Client: My target is an SCP2 domain-containing protein from Chloroflexota, possibly just one domain of it, and my binder is a nanobody. How does the starting design sit?

Target sequence: MVTVTERAAQLLKEIQEGQEESAGKVVRLVSRGDRFEFAFDERREDDQVIQSGDTDVLLVGTDVSELLGDATIDSQDTPTGPRFTLSTQGESPA

Starting nanobody: DVQLVESGGGLVQPGGSLRLSCAASESISKFRFMAWYRQGPGEQRELVAVILTSGFPIYADSVKGRFTISRDNAKNMVYLLMSNLRPEDTAVYYCNRNRGDPWGQGTQVTVSS

In silico complex, binder last:
């Protein structure tokens, strides 16, 4: 299961709300060979959809969710600005 | 108002490359993110890529692996390196920072043999 911290969810929401021409598009977590990245994409029926308030902020496809297992998306302030981080912590308690 | 000026467009053959530039009238280090959009003939303007002040990029799925967004905060520049271009990439490309900001004139990219 992929989770998103409140800090990361707020950053994703700001990105989503800052886009005039992105109706129906949301950040998707994608697998790219040996790494994971973000892409803007349309929602699909079987996506895990993570929300902040009433705003969809992250889409996770079934294949990526199964590949990652328990994973957390966070954001980190750096001297040059915020970045997203992905961490896996093995199995989490339900 | 911040002014953003797009440049670097042109006519290119399929498989070719172009680098678009976005010059800002103010320090872009103040903006949490900057974006490239494009609008093809008869189409709605669509988001192409976003880059955070940290340099963290997010791309539209249709351009991942082919386009690279980057920023140079010291020069107040944002770039879009486009490679392996296809006819469907033909569009006017715009940079912008926030919803509600006025759009510039954009820069035309035409991919045709």
């Amino acid at each position: 299961m992929v989770t998103v911290t409140e800090r990361a969810a707020q950053l994703l929401k700001e990105i989503q709300e800052g886009q005039e021409e992105s109706a129906g598009k949301v950040v998707r977590l994608v697998s790219r060979g040996d790494r994971f990245e973000f892409a803007f994409d349309e929602r699909r029926e079987d996506d895990q959809v993570i929300q902040s308030g009433d705003t969809d902020v992250l889409l996770v496809g079934t294949d990526v969710s199964e590949l990652l297992g328990d994973a957390t998306i966070d954001s980190q302030d750096t001297p040059t600005g915020p970045r997203f981080t992905l961490s896996t912590q093995g199995e989490s308690p339900a | 108002d911040v002014q953003l000026v797009e440049s670097g467009g042109g006519l290119v053959q399929p498989g070719g490359s172009l680098r678009l530039s976005c010059a800002a009238s103010e320090s872009i280090s103040k903006f949490r993110f900057m974006a490239w959009y494009r609008q093809g003939p008869g189409e709605q303007r669509e988001l192409v890529a976003v880059i955070l002040t940290s340099g963290f990029p997010i791309y539209a799925d249709s351009v991942k692996g082919r386009f690279t967004i980057s920023r140079d905060n010291a020069k107040n520049m944002v770039y879009l390196l486009m490679s392996n271009l296809r006819p469907e990439d033909t569009a006017v490309y715009y940079c912008n920072r926030n919803r509600g900001d006025p759009w510039g004139q954009g820069t035309q990219v035409t991919v045709s043999s």

Consultant: The structures are modeled, so every effect on binding is a prediction rather than a measurement. Numbering runs sequentially along each chain, without an antibody scheme.

The binder's CDR1 meets a target helix, Arg32 pairing with Glu14 and Phe33 resting on Glu14 and Ile15. In CDR2, Leu52, Phe56 and Ile58 cover a hydrophobic surface that includes the target's Ile15, Phe38, Phe40 and Phe84. The binder's Tyr59 and Asp61 hydrogen-bond backbone to backbone with target Phe40, while Arg99 in CDR3 reaches target Gly18 and Glu20.

Client: Is the variant with Arg32Pro and Ile58Val predicted to be the better binder?

Consultant: No, predicted far worse, with no reliable pose. Proline cannot keep Arg32's salt bridge to target Glu14, and valine shortens a side chain lying against target Val27, Phe38, Ala39 and Phe40. Either could be responsible.

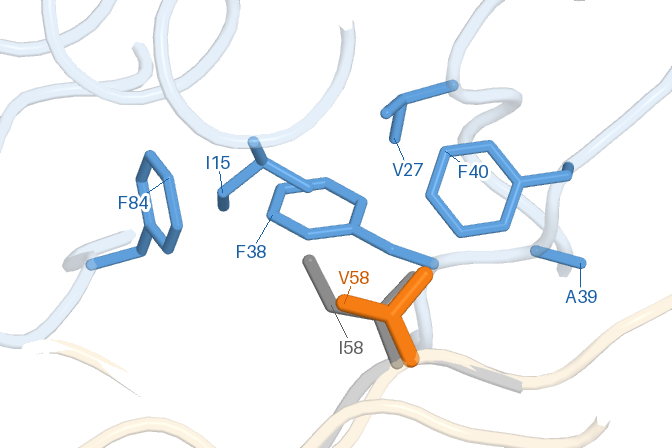
Ile58Val near target Val27, Phe38, Ala39 and Phe40, with the old side chain gray, the new one orange and target residues blue. Dashes in these pictures mark polar contacts in a single prediction; a bond that most other predictions lack is treated as absent in the text.

Client: What does Ile58Val alone do to the strength of the complex?

Consultant: It weakens it sharply in the prediction, and the placement is again uncertain. Valine is only one carbon smaller, which suggests that isoleucine's full reach is needed against the target's Phe38 to Phe40 strand.

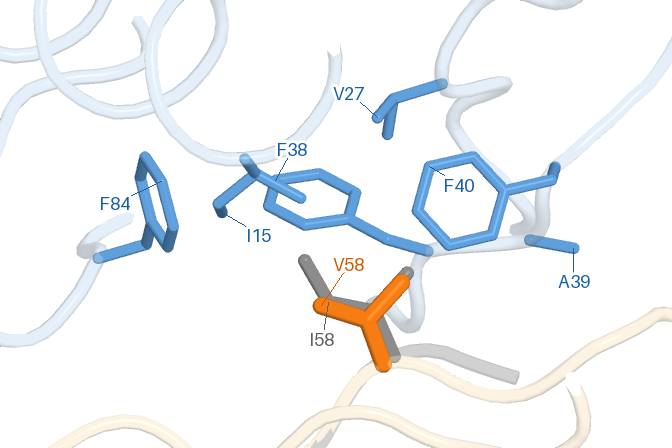
Ile58Val beside target Ile15, Phe38 and Phe40.

Client: Rate Leu52Ile as positive, negative or null for affinity.

Consultant: Strongly negative, the models say, and no dependable pose emerges. Leu52 in CDR2 touches target Ile15 and Phe84. Isoleucine is the same size but branches nearer the backbone, so shape probably matters here.

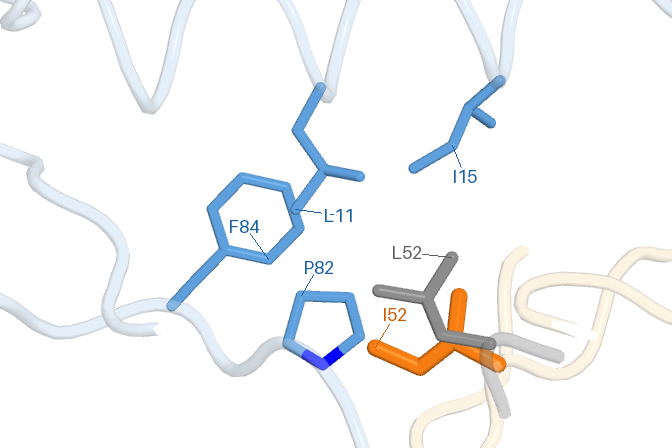
Leu52Ile near target Ile15 and Phe84.

Client: Where does Arg32Tyr with Ile58Glu fall: stronger binder, weaker binder or no change?

Consultant: A much weaker binder is predicted, without a settled position. Tyrosine gives up the charge pairing with target Glu14, and glutamate brings a charge to the hydrophobic strand surface. Their effects can't be separated.

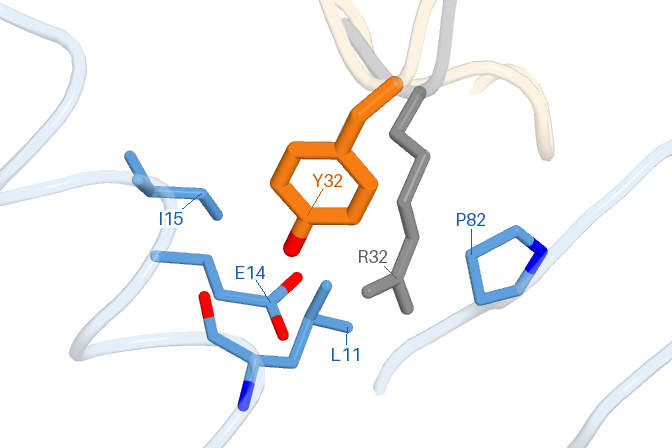
Arg32Tyr overlaid on the earlier pose, near target Leu11 and Glu14.

Client: I'm deciding whether to order Asn98Leu. Does it bind better or worse than the starting design?

Consultant: Better; predicted binding improves. Asn98 in CDR3 only grazes target Gly18, whereas leucine settles against both Ile15 and Gly18, probably extending the hydrophobic contact along the helix. The binder's Arg32 also gains contact with target Leu11 and Pro82, and its Tyr37 hydrogen-bonds to the Gly18 backbone. This design becomes the current lead.

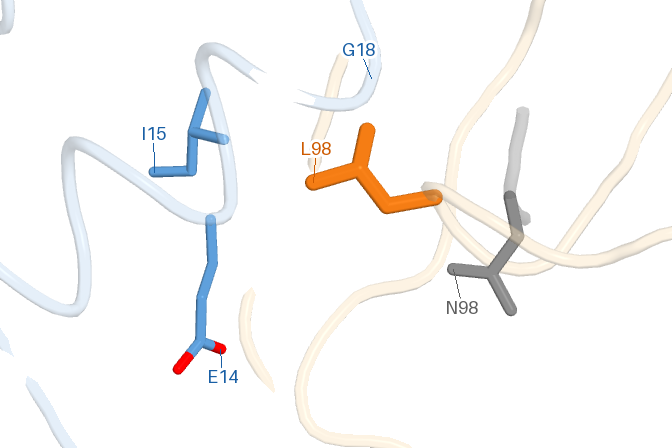
Asn98Leu beside target Glu14, Ile15 and Gly18.

Client: Is adding Val50Arg and Tyr59Phe predicted to give a better binder?

Consultant: No, predicted far worse, and it cannot be placed with confidence. Val50 in CDR2 rests on target Phe40, where a long, charged arginine may fit poorly. Phenylalanine could in principle keep Tyr59's backbone bond to Phe40, but neither mutation is tested alone.

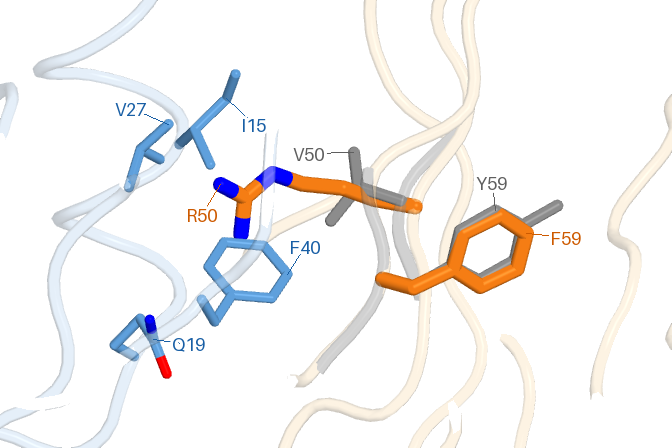
Val50Arg and Tyr59Phe overlaid on the earlier pose, near target Gln19 and Phe40.

Client: What do Phe56Ile and Ile58Tyr do to the complex?

Consultant: They weaken it greatly in the models, leaving no trustworthy pose. Phe56 loses the ring that meets target Phe36, Phe38 and Phe84, while Ile58 gains a bulky one beside Phe38 and Phe40. Moving the aromatic group apparently doesn't preserve the fit.

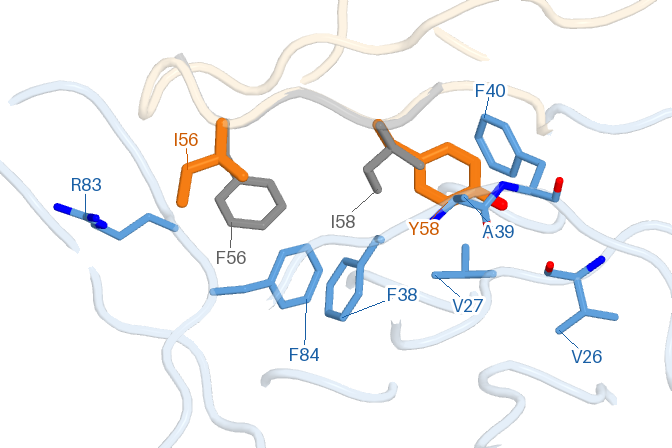
Phe56Ile and Ile58Tyr overlaid on the earlier pose, near target Phe38, Phe40 and Phe84.

Client: How would you rate Thr53Ile with Ser54Gly for affinity?

Consultant: Very negative, by prediction, with the binding arrangement unresolved. These CDR2 residues hydrogen-bond to the target backbone, Thr53 at Thr80 and Ser54 at Thr80 and Pro82. Both hydroxyls disappear, and glycine may also loosen the loop.

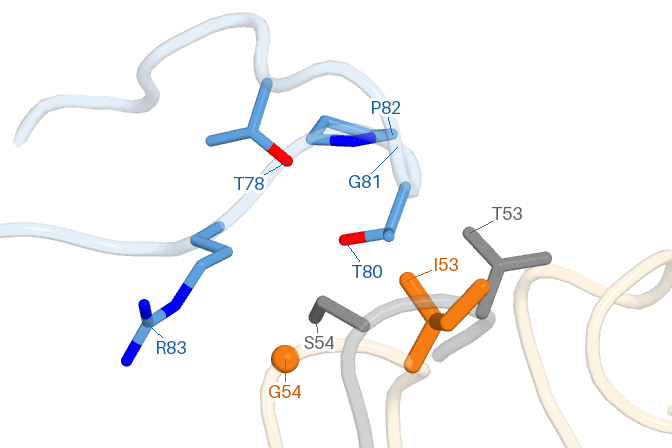
Thr53Ile and Ser54Gly near target Thr80, Gly81 and Pro82.

Client: Sort Phe33Gly with Tyr59Ala: stronger, weaker or no change?

Consultant: A weaker binder, as modeled. Glycine makes no lasting contact where Phe33 covers target Glu14 and Ile15, and the binder's Arg32 slips off Leu11 and Pro82. Ala59 keeps the backbone bond to target Phe40, so the missing Phe33 ring is the likelier cause, though that is unproven.

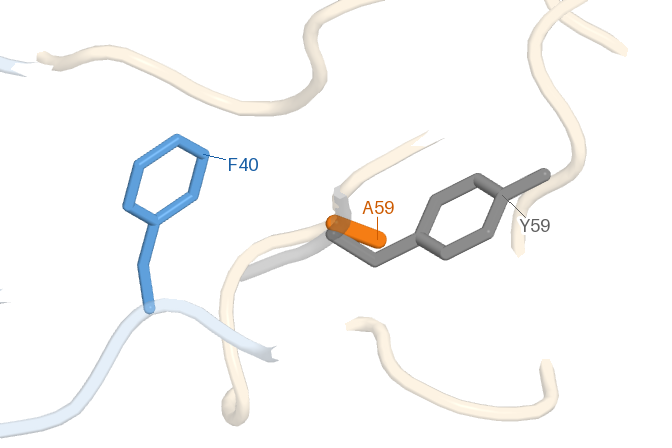
Tyr59Ala beside target Phe40.

Client: If I order Phe56Leu, does it bind better or worse than the current lead?

Consultant: Worse; predicted binding drops steeply. Leucine still touches target Phe84 but no longer reaches Phe36 or Phe38. This cluster of target rings seems to need a broad aromatic partner, and hydrophobicity alone isn't enough.

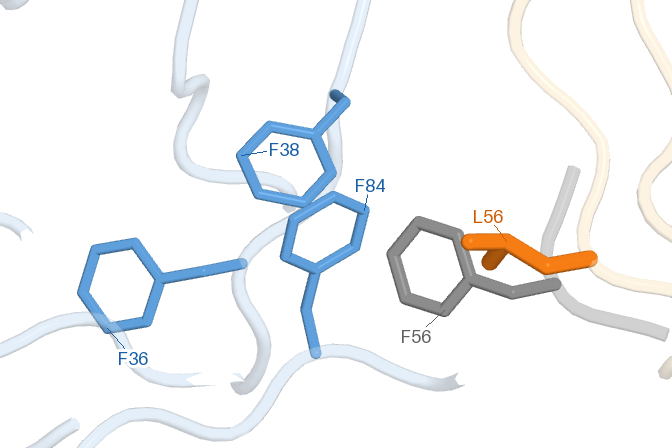
Phe56Leu among target Phe36, Phe38 and Phe84.

Client: Is Phe33Trp with Tyr59Pro predicted to be the better binder?

Consultant: Yes, predicted better. Tryptophan keeps the contacts with target Glu14 and Ile15, extends to Leu11 and Phe84, and hydrogen-bonds to Glu14 and the Leu11 backbone. Pro59 retains the backbone bond to target Phe40, presumably through its carbonyl, and may stiffen this stretch. Either could supply the gain, and both go into the current lead.

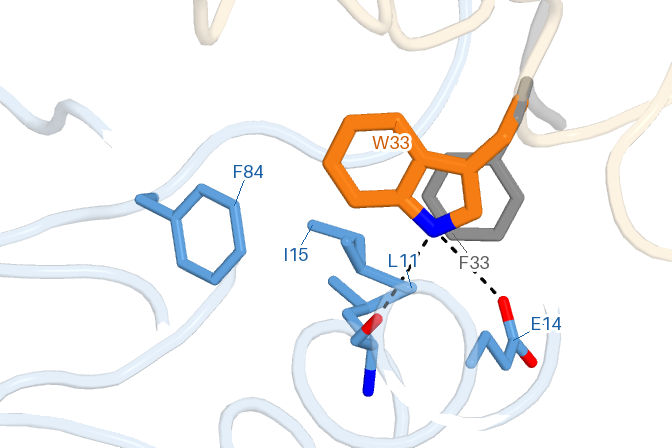
Phe33Trp near target Leu11, Glu14, Ile15 and Phe84.

Client: What effect do Trp33Asn and Leu98His have on the complex?

Consultant: They are predicted to weaken it severely, and the pose becomes unreliable. Trp33 and Leu98 both lie against the target helix at Glu14 and Ile15. More polar replacements probably cover its hydrophobic face poorly.

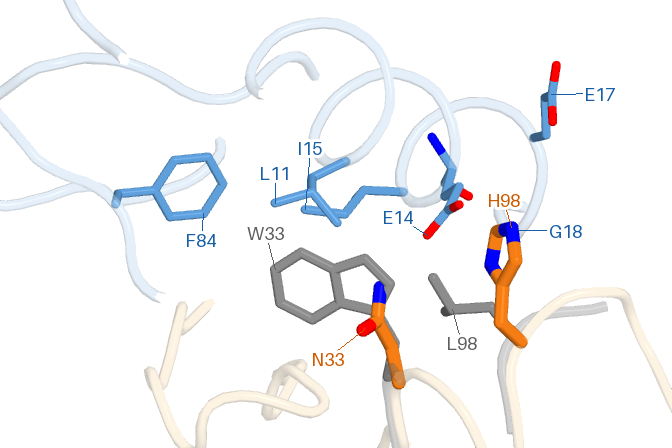
Trp33Asn and Leu98His overlaid on the earlier pose, near target Leu11, Ile15 and Gly18.

Client: Positive, negative or null for Trp33Phe with Gly100Lys?

Consultant: Positive, most likely, going by the models. Phe33 gives up tryptophan's hydrogen bonds and its reach to target Phe84, but still covers Leu11, Glu14 and Ile15. Lys100 in CDR3, like the glycine before it, has no persistent target contact. Elsewhere, the binder's Arg45 forms a salt bridge with target Glu20, and Phe56 regains contact with Phe36.

Added positive charge might suit this acidic target, but the contacts don't establish which mutation helps. The current lead now carries Phe33, Pro59, Leu98 and Lys100.

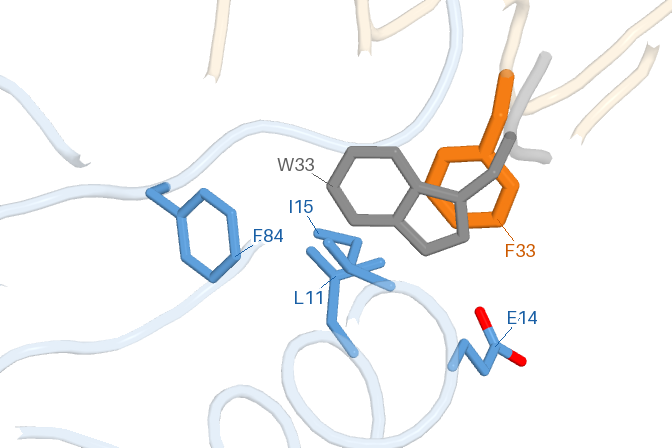
Trp33Phe near target Leu11, Glu14, Ile15 and Phe84.

Client: Which bin takes Thr53His with Ser54Trp: stronger, weaker or unchanged?

Consultant: Far weaker, by prediction, with no convincing placement. In the current lead, Thr53 touches target Thr80 and Ser54 touches Arg83. Replacing these small residues with rings may crowd the tip of CDR2.

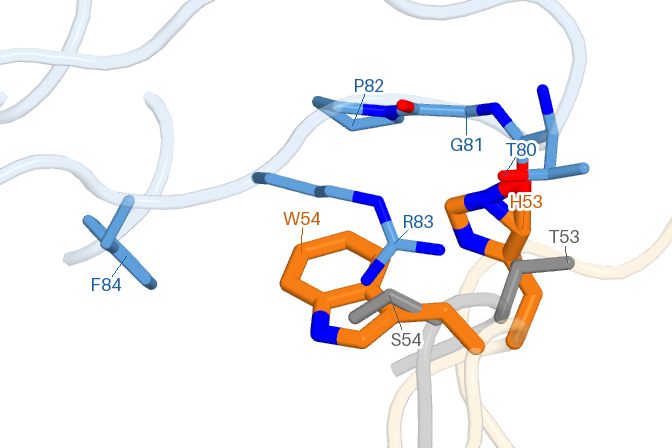
Thr53His and Ser54Trp near target Thr80, Pro82 and Arg83.

Client: I'm considering Phe33Leu with Phe56Ile. Better or worse than the current lead?

Consultant: Worse; predicted binding drops. Leu33 holds target Glu14 and Ile15 but loses Leu11. Ile56 leaves target Phe36, Phe38 and Phe84 for Arg83, and the binder's Arg45 salt bridge and Asp61 backbone bond also go. Smaller side chains seem to let the interface shift, though the blame can't be divided.

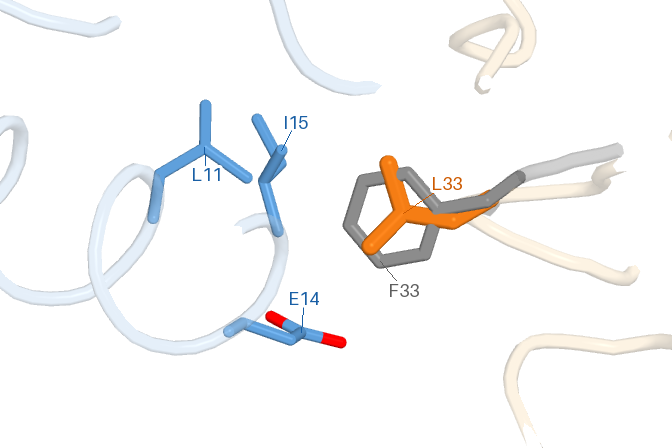
Phe33Leu beside target Leu11, Glu14 and Ile15.

Client: Is Ile58Arg with Arg99Thr predicted to bind better?

Consultant: No, predicted far worse, and the models find no firm pose. Arginine brings charge to where Ile58 meets target Ile15, Phe38, Ala39 and Phe40. Threonine cannot reproduce Arg99's salt bridge to target Glu20 and is probably too short for its hydrogen bond to the Gln19 backbone.

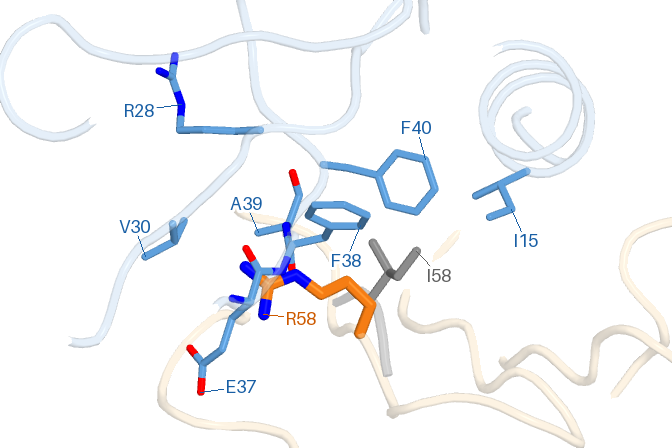
Ile58Arg overlaid on the earlier pose, near target Ile15, Phe38 and Phe40.

Client: What do Arg32Lys and Pro59Tyr do to the strength of the complex?

Consultant: They weaken it in the prediction. Lys32 keeps the salt bridge to target Glu14 and adds contact with Pro82. Tyr59 keeps the backbone bond to target Phe40 but lacks proline's contact with Ala39. That loss might matter, but the contacts explain this result only weakly.

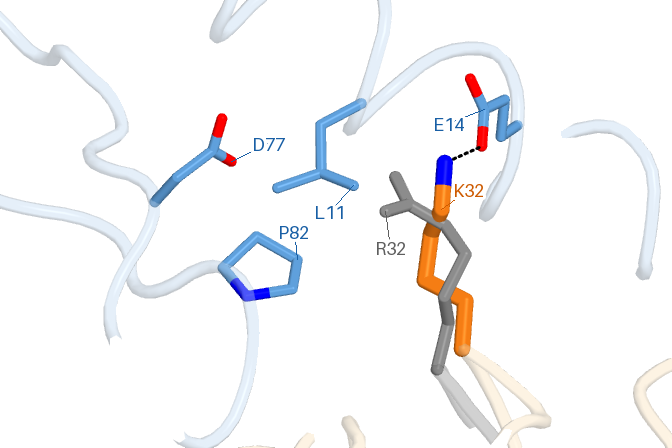
Arg32Lys near target Glu14, Asp77 and Pro82.

Client: Rate Phe33Ser with Phe56Leu for affinity.

Consultant: Strongly negative, as computed, with no secure pose. Serine removes the ring covering target Leu11, Glu14 and Ile15, and leucine removes the one facing Phe36, Phe38 and Phe84. Phe56Leu is already costly on its own in an earlier design, so serine's share is unclear.

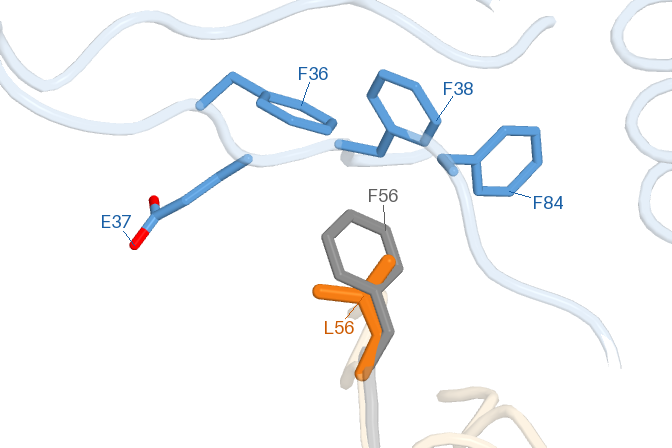
Phe56Leu overlaid on the earlier pose, near target Phe36, Phe38 and Phe84.

Client: Which design comes out best overall?

Consultant: The one carrying Tyr59Pro, Asn98Leu and Gly100Lys, with position 33 back at its original phenylalanine. It is predicted to bind far better than the starting design, with a confidently modeled interface.

Its sequence is: DVQLVESGGGLVQPGGSLRLSCAASESISKFRFMAWYRQGPGEQRELVAVILTSGFPIPADSVKGRFTISRDNAKNMVYLLMSNLRPEDTAVYYCNRLRKDPWGQGTQVTVSS

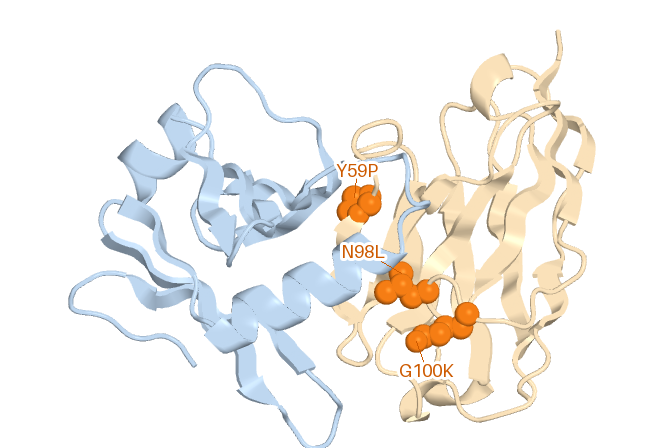
The final complex, with the target pale blue, the binder pale orange and side chains that differ from the start as orange spheres.

Client: So what does this target want from a binder?

Consultant: The predictions favor a close hydrophobic fit. In the binder's CDR2, that means Phe56 against the target's Phe36, Phe38 and Phe84, Ile58 along Phe38 to Phe40, and Leu52 by Phe84. Even conservative substitutions fare badly at each. Along the target helix, they favor an aromatic residue at binder position 33 and leucine at 98, over Ile15 and Gly18.

Around that core, the best design pairs its Arg32 with target Glu14, and its Arg45 and Arg99 with Glu20. It keeps small polar residues at 53 and 54 and backbone bonds from 59 and 61 to target Phe40. Pro59 and Lys100 belong to the favored combination, but neither is shown to help alone.

The predictions argue against shrinking or reshaping the core side chains. On the evidence of paired mutations only, they also discourage charge at binder positions 50 and 58, bulky rings at 53 and 54, and small or polar residues at 33.